The target is the RNA polymerase sigma factor SigZ from Cesiribacter andamanensis, possibly a single domain of it: MPPEQRLAVCLAEMLQLLPEGDRLPLQWADLEGLPQEEVARRLNMSLSGAKSRIQRARIKLRQQLEECCTVALDSGGKITDYYPKKGC

The starting binder is an antibody Fv: VH: QVQLVQSGAEVRKPGASVTVSCKTSGYTFNRHAYVWVRQAPGQGLEWMGVIIPGDGKTYFAQKFKGRVTLTRDTSTSTVFMELSSLRSDDTAIYYCARGAYFEFPDLNLFNLLFWGQGTLVTVSS VL: DIVMTQSPLSLPVTPGEAASISCRSSQSLLYSKGSKFLDWYLQKPGQSPQLLIYLNFIQFTGVPHRFSGSGSGTEFTLKISRVEAEDVGVYYCMQSLKGVTFGQGTKVEIK

A model of the two together, with the target as the first chain:
């Protein structure tokens, strides 16, 4: 299996730790791939507001990933595996 | 709205090849993985393989290695599935489906969120 | 390969009643903190399959709340709290931890 599949578990776990206001925009925009215009409509906000909300949520998710998940790389920098750090 | 539109029905003789296309719209083509699944008449779903258009990487079910080729054309947002050395038991509806994509950290998932309408391929002598 | 075994294979239901579909994997789907590589699909008569539940318990947008997924390890369940006539069709579980494998399907029909 591609190692990207295993990071999906780590991402899904970290996504569930986010407040709903951050989780839903990411679930819709990234996980489900809806257009940002549709995400804006569901959040009842402007397109620019929705883009900002999505960007901030991605930063929070990245912080969770960096704290709790480790990415294994090969000598060429290609991702080879993902696993949770101890204590998460 | 996400749409996956597949090419029309095909009839082939045993030993021939067939190509089914799947044209995408509504989202950026290169972001998502595209999966092929088939369903023989009256049977369940059978996974065949996946292509990730961004880098063109492919992965196949062991049963289909050597007979299935997956390609993409980014200029037309289309993925293609070619099945060679056809047998009568390859008669099935062939579906393309789109997997999930996480922009950060640029990750594809093989959860099949959207499906094409299916393409009937009939293999008969 | 991981074999996915569904039960029951046929499930006649009365509208308004609850229904439950089981999916068992031949190997544990537990990875990291959970079993996330499990999806549920519905194929209504004459239609393409549609995603209902992904990552074991997340409803795809637009799927009614009466559908829920649960389970871990080798045992997974899709529940329909109050079956409606539009819920008829064949339900498939799918694992994607090691390769991709579908269950054989559970046909739900109104009795």
């Amino acid at each position: 299996m591609p190692p990207e599949q295993r990071l999906a578990v780590c991402l899904a776990e970290m996504l569930q730790l986010l407040p709903e206001g951050d989780r839903l925009p990411l679930q819709w925009a990234d996980l489900e791939g809806l257009p940002q215009e549709e995400v804006a409509r569901r959040l009842n906000m402007s397109l620019s507001g929705a883009k900002s909300r999505i960007q901030r949520a991605r930063i929070k998710l990245r912080q969770q990933l960096e704290e709790c998940c480790t990415v294994a790389l090969d000598s060429g920098g290609k991702i080879t595996d993902y696993y949770p750090k101890k204590g998460c | 709205q996400v749409q996956l539109v597949q090419s029309g029905a095909e009839v082939r003789k045993p030993g021939a090849s067939v190509t089914v296309s799947c044209k995408t719209s509504g989202y950026t083509f290169n972001r998502h993985a595209y999966v092929w699944v088939r369903q023989a008449p009256g049977q369940g779903l059978e996974w065949m393989g996946v292509i990730i258009p961004g880098d063109g990487k492919t992965y196949f079910a062991q049963k289909f290695k050597g007979r299935v080729t997956l390609t993409r054309d980014t200029s037309t947002s289309t993925v293609f599935m070619e099945l060679s050395s056809l047998r009568s038991d390859d008669t099935a509806i062939y579906y393309c489906a789109r997997g999930a994509y996480f922009e950060f950290p640029d990750l594809n998932l093989f959860n099949l969120l959207f499906w094409g309408q299916g393409t009937l391929v009939t293999v008969s002598s | 390969d991981i074999v996915m075994t569904q039960s029951p294979l046929s499930l006649p239901v009365t509208p308004g009643e609850a229904a439950s579909i089981s999916c068992r994997s031949s190997q544990s789907l537990l990875y990291s903190k959970g079993s996330k590589f499990l999806d549920w699909y519905l194929q209504k008569p004459g239609q393409s399959p549609q995603l209902l539940i992904y990552l074991n318990f997340i409803q795809f947008t637009g799927v009614p709340h009466r559908f829920s997924g649960s389970g871990s390890g080798t045992e997974f369940t899709l529940k329909i709290s109050r079956v409606e006539a539009e819920d008829v069709g064949v339900y498939y579980c799918m694992q994607s931890l090691k390769g991709v494998t579908f269950g054989q399907g559970t046909k739900v029909e109104i009795k």

The site is largely helical. In the starting complex, CDR-H3 lies against a hydrophobic patch formed by the target's Leu7, Ala8, Leu11, Leu31 and Leu61, bordered by Asp30 and Arg58. The light chain reaches the target's Gln5, Glu13 and Glu32.

Binder residues are marked HC (heavy chain) or LC (light chain) and numbered sequentially along each chain; unmarked residues belong to the target. Each candidate is built from and compared with the parent, the best design so far. All structures and binding outcomes here are computed, and none has been measured.

## Candidate 1: HC position 59

HC p.Tyr59Ile replaces a CDR-H2 aromatic ring that rests against the target's Pro2. Scoring this edit suggests poorer binding to the target, and it is dropped. No reliable pose emerges, so the new contacts are unknown. Aromatic rings stack well on proline, and the shorter, branched isoleucine may be unable to reproduce that fit.

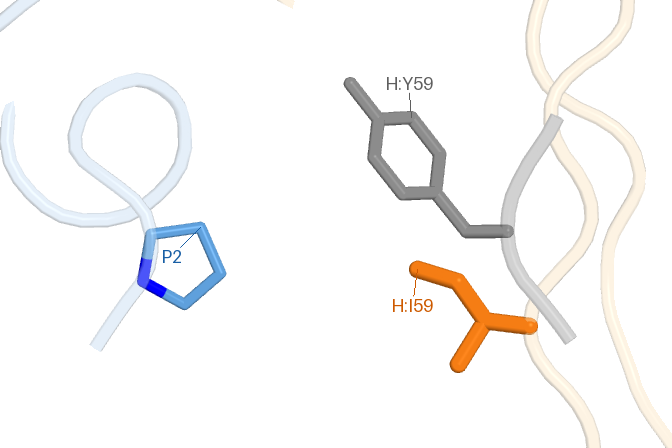
HC p.Tyr59Ile near Pro2, with the old side chain in gray, the new one in orange and the target in blue. Each close-up shows one of several predicted models, with close polar atoms joined by dashes; only those that persist from model to model count as bonds in the text.

## Candidate 2: HC position 108

HC p.Asn108Lys adds a positive charge in CDR-H3, where the asparagine only grazes Glu4 and Gln5. With this edit, the binder is predicted to bind about as tightly, and the parent stays. The lysine remains just as peripheral, forming no salt bridge with Glu4, which probably explains the indifference. Elsewhere HC Phe104 gains Leu65, while HC Leu107 loses Leu11 and LC Lys33 stops packing against Cys88.

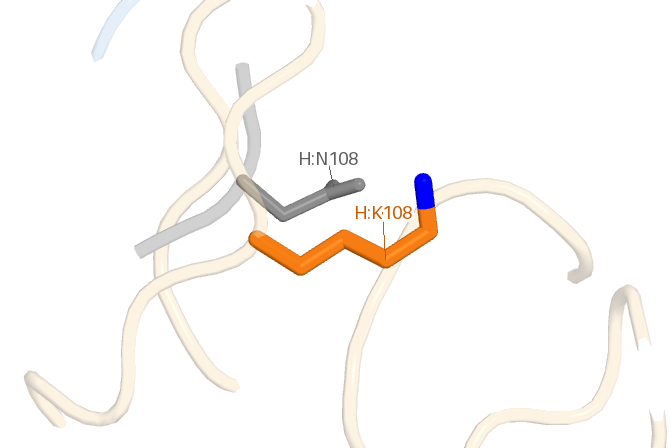
HC p.Asn108Lys, with no target residue near enough to be drawn.

## Candidate 3: HC position 102

HC p.Phe102Glu puts an acid in place of a CDR-H3 ring nestled among Leu11, Asp30, Leu31 and Leu61. The computed binding call is a loss, and the edit is discarded. The complex cannot be modelled with confidence. Glutamate would probably pay to shed its water among the leucines while also being repelled by Asp30.

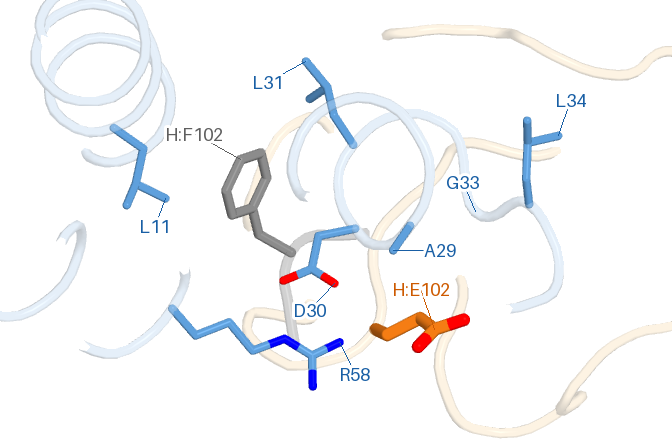
HC p.Phe102Glu laid onto the parent's pose, with target residues including Leu11, Asp30, Leu31 and Arg58.

## Candidate 4: HC position 101

HC p.Tyr101His shrinks a CDR-H3 ring that makes only glancing contact with Asp30 and Leu31. Scoring suggests essentially unchanged binding to the target, so the tyrosine is kept. Histidine brushes the same residues, and a mostly neutral ring may be all this position needs. Next to it in the loop, HC Glu103 loses both its salt bridge to Arg58 and its closeness to Asp30, and HC Leu107 loses Leu11.

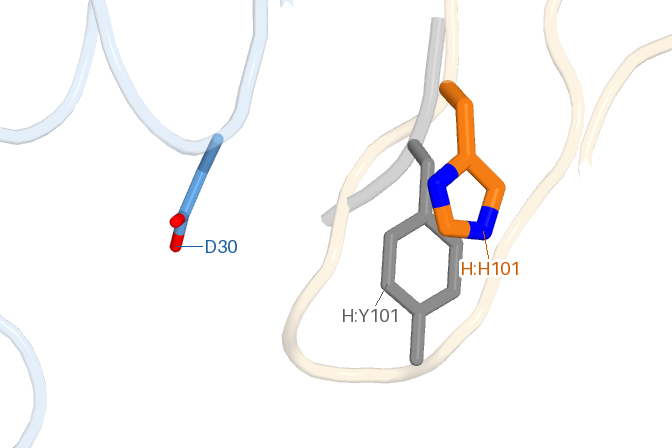
HC p.Tyr101His beside the target's Asp30.

## Candidate 5: HC position 103

HC p.Glu103Lys reverses the charge of a CDR-H3 residue that packs against Arg58 and forms a salt bridge with it, but also lies close to the like-charged Asp30. With this edit, the binder is predicted to bind more tightly, and the candidate becomes the parent.

The lysine sits near Arg58, exchanging one like-charge pairing for another, and HC Leu107 no longer touches Leu11. Removing an acid from beside Asp30 may matter more than keeping the salt bridge, although the contacts alone do not account for the gain.

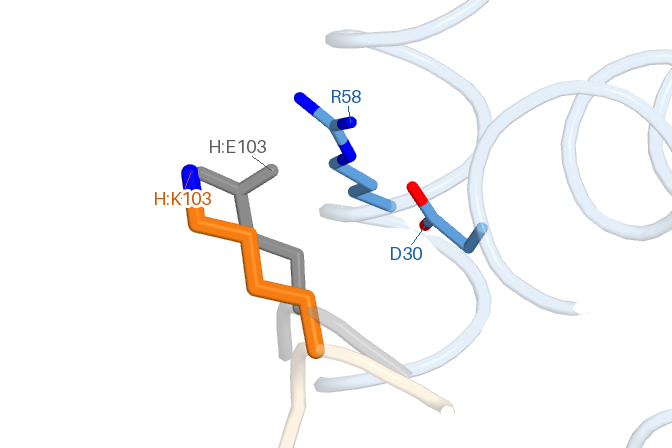
HC p.Glu103Lys with the target's Asp30 and Arg58.

## Candidate 6: HC position 102

HC p.Phe102Glu is now applied alongside HC Lys103, in a parent whose phenylalanine still contacts Leu11, Asp30, Leu31 and Leu61. The predicted binding call is a large loss, and the edit is set aside. Again there is no dependable pose. A neighbouring positive charge does not rescue the glutamate, which suggests that the missing hydrophobic packing is central to the penalty.

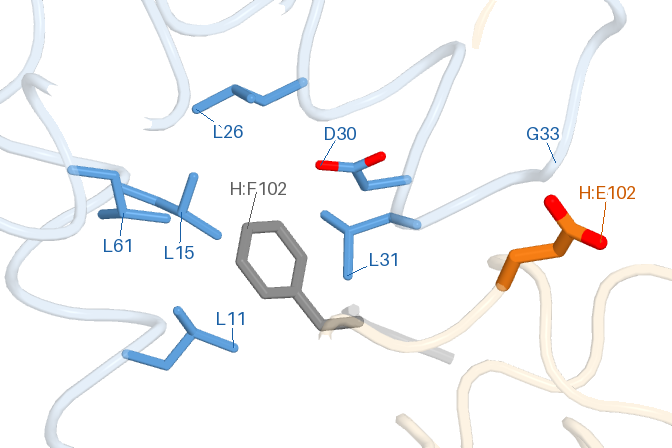
HC p.Phe102Glu laid onto the parent's pose, with target residues including Leu11, Leu15, Asp30, Leu31 and Leu61.

## Candidate 7: HC position 101

HC p.Tyr101Asp substitutes a short acid for the tyrosine that skims Asp30 and Leu31. Scoring suggests much poorer binding to the target, so the parent stands. The candidate yields no trustworthy pose. Since histidine is tolerated here, albeit in an earlier parent, the likely cause is a negative charge near Asp30, or the loss of a ring that supports the loop.

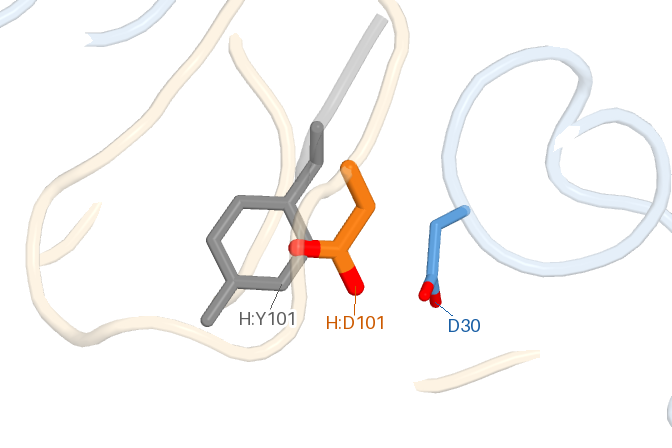
HC p.Tyr101Asp beside the target's Asp30.

## Candidate 8: HC position 109

HC p.Leu109Arg introduces a long, charged side chain where a CDR-H3 leucine sits against Ala8. With this edit, the binder is expected to bind far less tightly, and the leucine is retained. Its placement on the target becomes uncertain. Alanine's small side chain lets a partner come close to the helix but offers nothing to offset a charge, so arginine is probably too bulky and too polar.

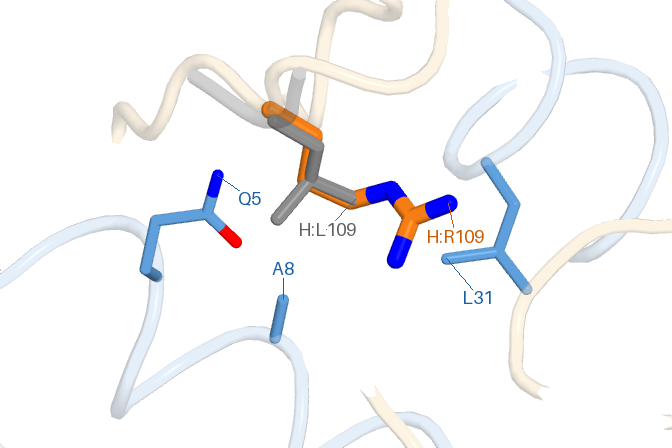
HC p.Leu109Arg with the target's Gln5, Ala8 and Leu31.

## Candidate 9: HC position 105

HC p.Pro105Ile changes a CDR-H3 proline that, in the current parent, touches Leu7 and Ile79. The computed binding call is a gain, and the edit is carried forward with HC Lys103. The isoleucine packs against Leu11 instead, and LC Leu97 picks up Met1. A larger aliphatic side chain plausibly fits the leucine-rich patch better, and releasing proline's backbone constraint may help the loop settle.

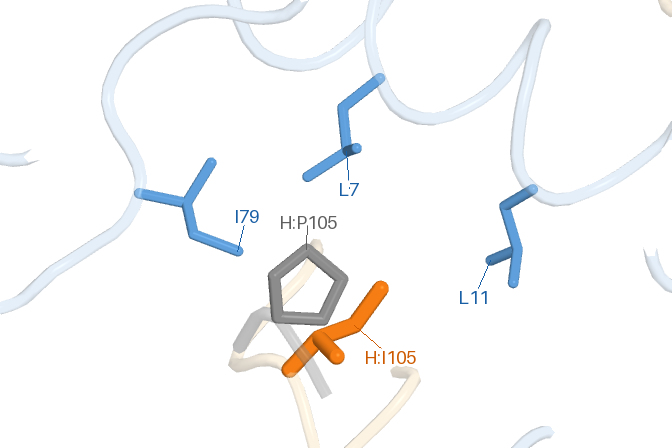
HC p.Pro105Ile with the target's Leu7, Leu11 and Ile79.

## Candidate 10: HC position 110

HC p.Phe110Arg trades a CDR-H3 ring lying against Gln5 for a positive charge. Scoring suggests better binding to the target, making this candidate the new parent.

The arginine makes only marginal contact with Glu4, without a salt bridge, while HC Ile105 now reaches Leu7 as well as Leu11. The benefit may therefore be indirect, through better seating of the loop, perhaps helped by loose attraction to Glu4. This polar edge of the site seems to suit arginine as the Ala8 surface does not.

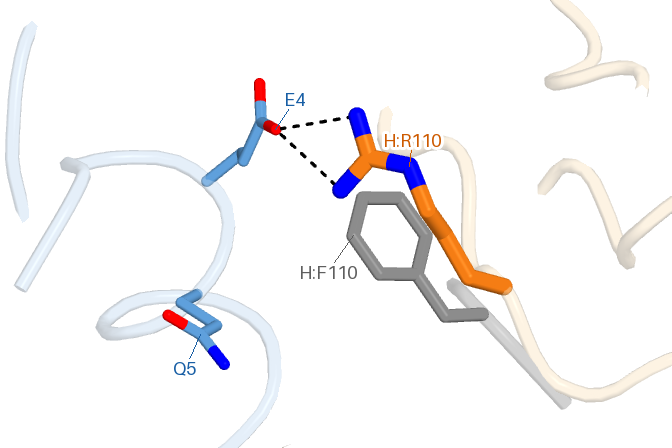
HC p.Phe110Arg with the target's Glu4 and Gln5.

## Candidate 11: LC position 34

LC p.Gly34Arg adds a side chain in CDR-L1, where the glycine scarcely reaches Glu13. With this edit, the binder is predicted to bind much less tightly, and the glycine stays.

The arginine packs against Glu13, forms a salt bridge with it and hydrogen-bonds to the Cys88 backbone. LC Lys36 also pairs with Glu13, and LC Tyr31 meets Arg6. However, LC Ser32 and the LC Lys33 backbone lose their hydrogen bonds to Glu13, and LC Lys33 loses its bond to Cys88. Glycine probably permits a loop shape whose hydrogen bonds are worth more than the new salt bridges.

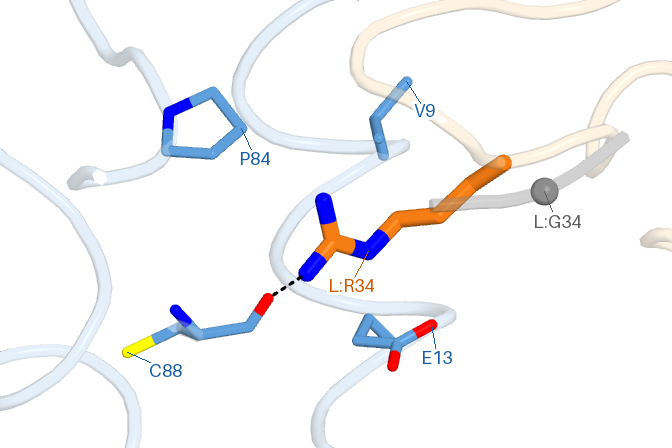
LC p.Gly34Arg with the target's Val9, Glu13, Pro84 and Cys88.

## Candidate 12: LC position 97

LC p.Leu97Glu acts on a CDR-L3 leucine that packs against Met1 and hydrogen-bonds to Gln5 through its backbone. The predicted binding call is a large loss, and the edit is not kept.

Glutamate preserves both contacts and LC Tyr31 gains Arg6, but packing is lost between HC Ile105 and Leu7, LC Lys36 and Glu13, and LC Thr61 and Trp28. A carboxylate is a poor partner for methionine's hydrophobic side chain and may shift the whole Fv, although the local contacts do little to explain so large an effect.

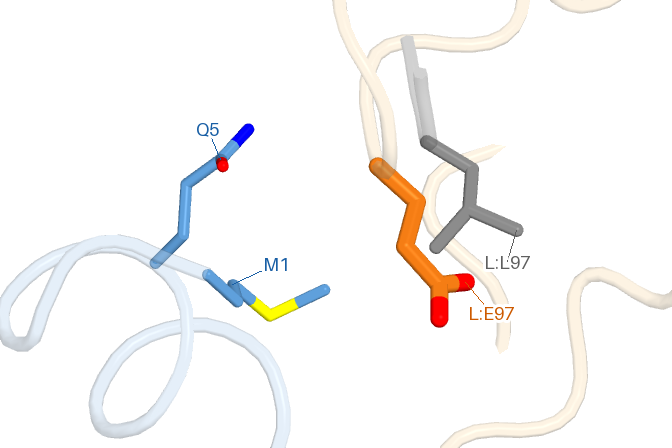
LC p.Leu97Glu with the target's Met1 and Gln5.

## Candidate 13: LC position 58

LC p.Ile58His places a polar ring in CDR-L2, where isoleucine lies against Gln27. Scoring suggests much poorer binding to the target, leaving the parent in place. The histidine contacts Gln16 instead, and LC Tyr31 gains Arg6. Meanwhile the framework residue LC Tyr54 loses both its packing and its hydrogen bond with Glu32, and HC Ile105 loses Leu7. The isoleucine may hold this part of the light chain in register with the target.

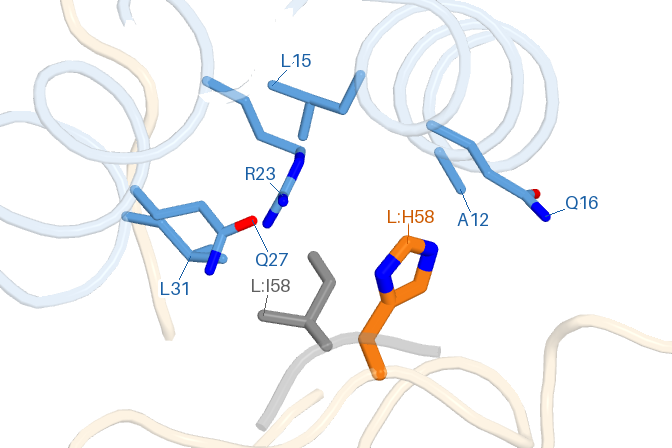
LC p.Ile58His with target residues including Leu15, Gln16, Gln27 and Leu31.

## Candidate 14: HC position 107

HC p.Leu107Val shortens a CDR-H3 side chain that touches Glu4, Leu7 and Ala8. With this edit, the binder is expected to bind about as tightly, so the parent is unchanged. Valine keeps Leu7 and Ala8 and gives up only Glu4, implying that the hydrophobic contacts are the useful ones.

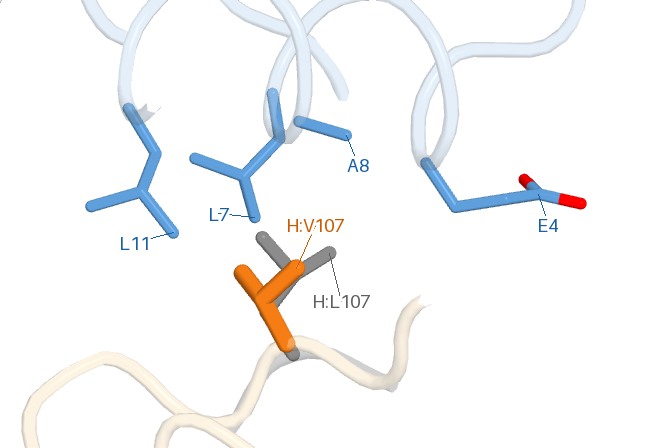
HC p.Leu107Val with the target's Glu4, Leu7, Ala8 and Leu11.

## Candidate 15: LC position 96

LC p.Ser96Asn enlarges a polar CDR-L3 residue whose backbone hydrogen-bonds to Gln5. The computed binding call is no appreciable change, and the serine is kept. Asparagine makes the same bond, as might be expected of a contact that does not use the side chain.

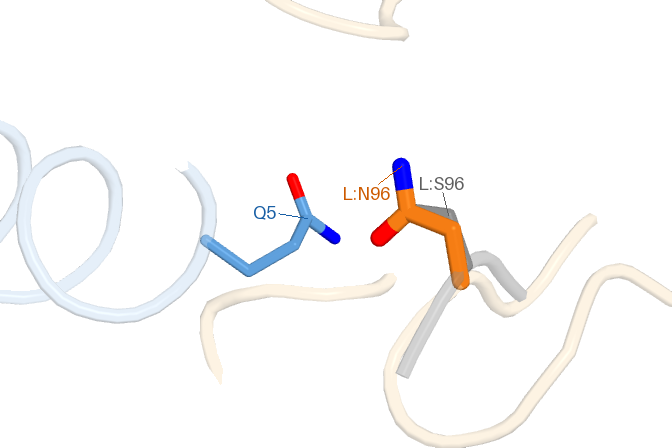
LC p.Ser96Asn beside the target's Gln5.

## What the predictions favor

The best design is candidate 10, carrying HC p.Glu103Lys/p.Pro105Ile/p.Phe110Arg: VH: QVQLVQSGAEVRKPGASVTVSCKTSGYTFNRHAYVWVRQAPGQGLEWMGVIIPGDGKTYFAQKFKGRVTLTRDTSTSTVFMELSSLRSDDTAIYYCARGAYFKFIDLNLRNLLFWGQGTLVTVSS VL: DIVMTQSPLSLPVTPGEAASISCRSSQSLLYSKGSKFLDWYLQKPGQSPQLLIYLNFIQFTGVPHRFSGSGSGTEFTLKISRVEAEDVGVYYCMQSLKGVTFGQGTKVEIK

Its predicted binding is far better than that of the starting Fv, and its modelled interface is moderately confident.

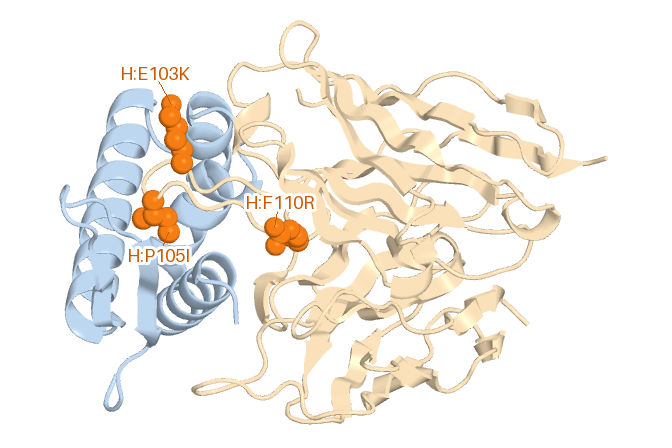
The final complex, with the target in pale blue, the binder in pale orange and the side chains that differ from the start as orange spheres.

The predictions favor a hydrophobic CDR-H3 surface against the target's Leu7, Ala8, Leu11, Leu31 and Leu61. This means phenylalanine at HC 102, isoleucine over proline at HC 105, leucine or valine at HC 107, and leucine at HC 109. At the margins they prefer lysine at HC 103 and arginine at HC 110, though neither forms a salt bridge. HC 101 accepts tyrosine or histidine, and HC 108 asparagine or lysine. Tyrosine is preferred to isoleucine at HC 59, at least in the starting design.

On the light chain, they favor preserving the modelled hydrogen bonds: LC Ser32 and LC Lys33 to Glu13, LC Tyr54 and LC Thr61 to Glu32, and the backbone of LC 96 and LC 97 to Gln5. LC Gly34, LC Ile58 and LC Leu97 are best left in place, while LC 96 takes serine or asparagine.

The changes to avoid, by these predictions, are acids at HC 101 to 103 near Asp30, charges facing hydrophobic residues such as Ala8 or Met1, and new salt bridges that come at the expense of an existing hydrogen-bond network.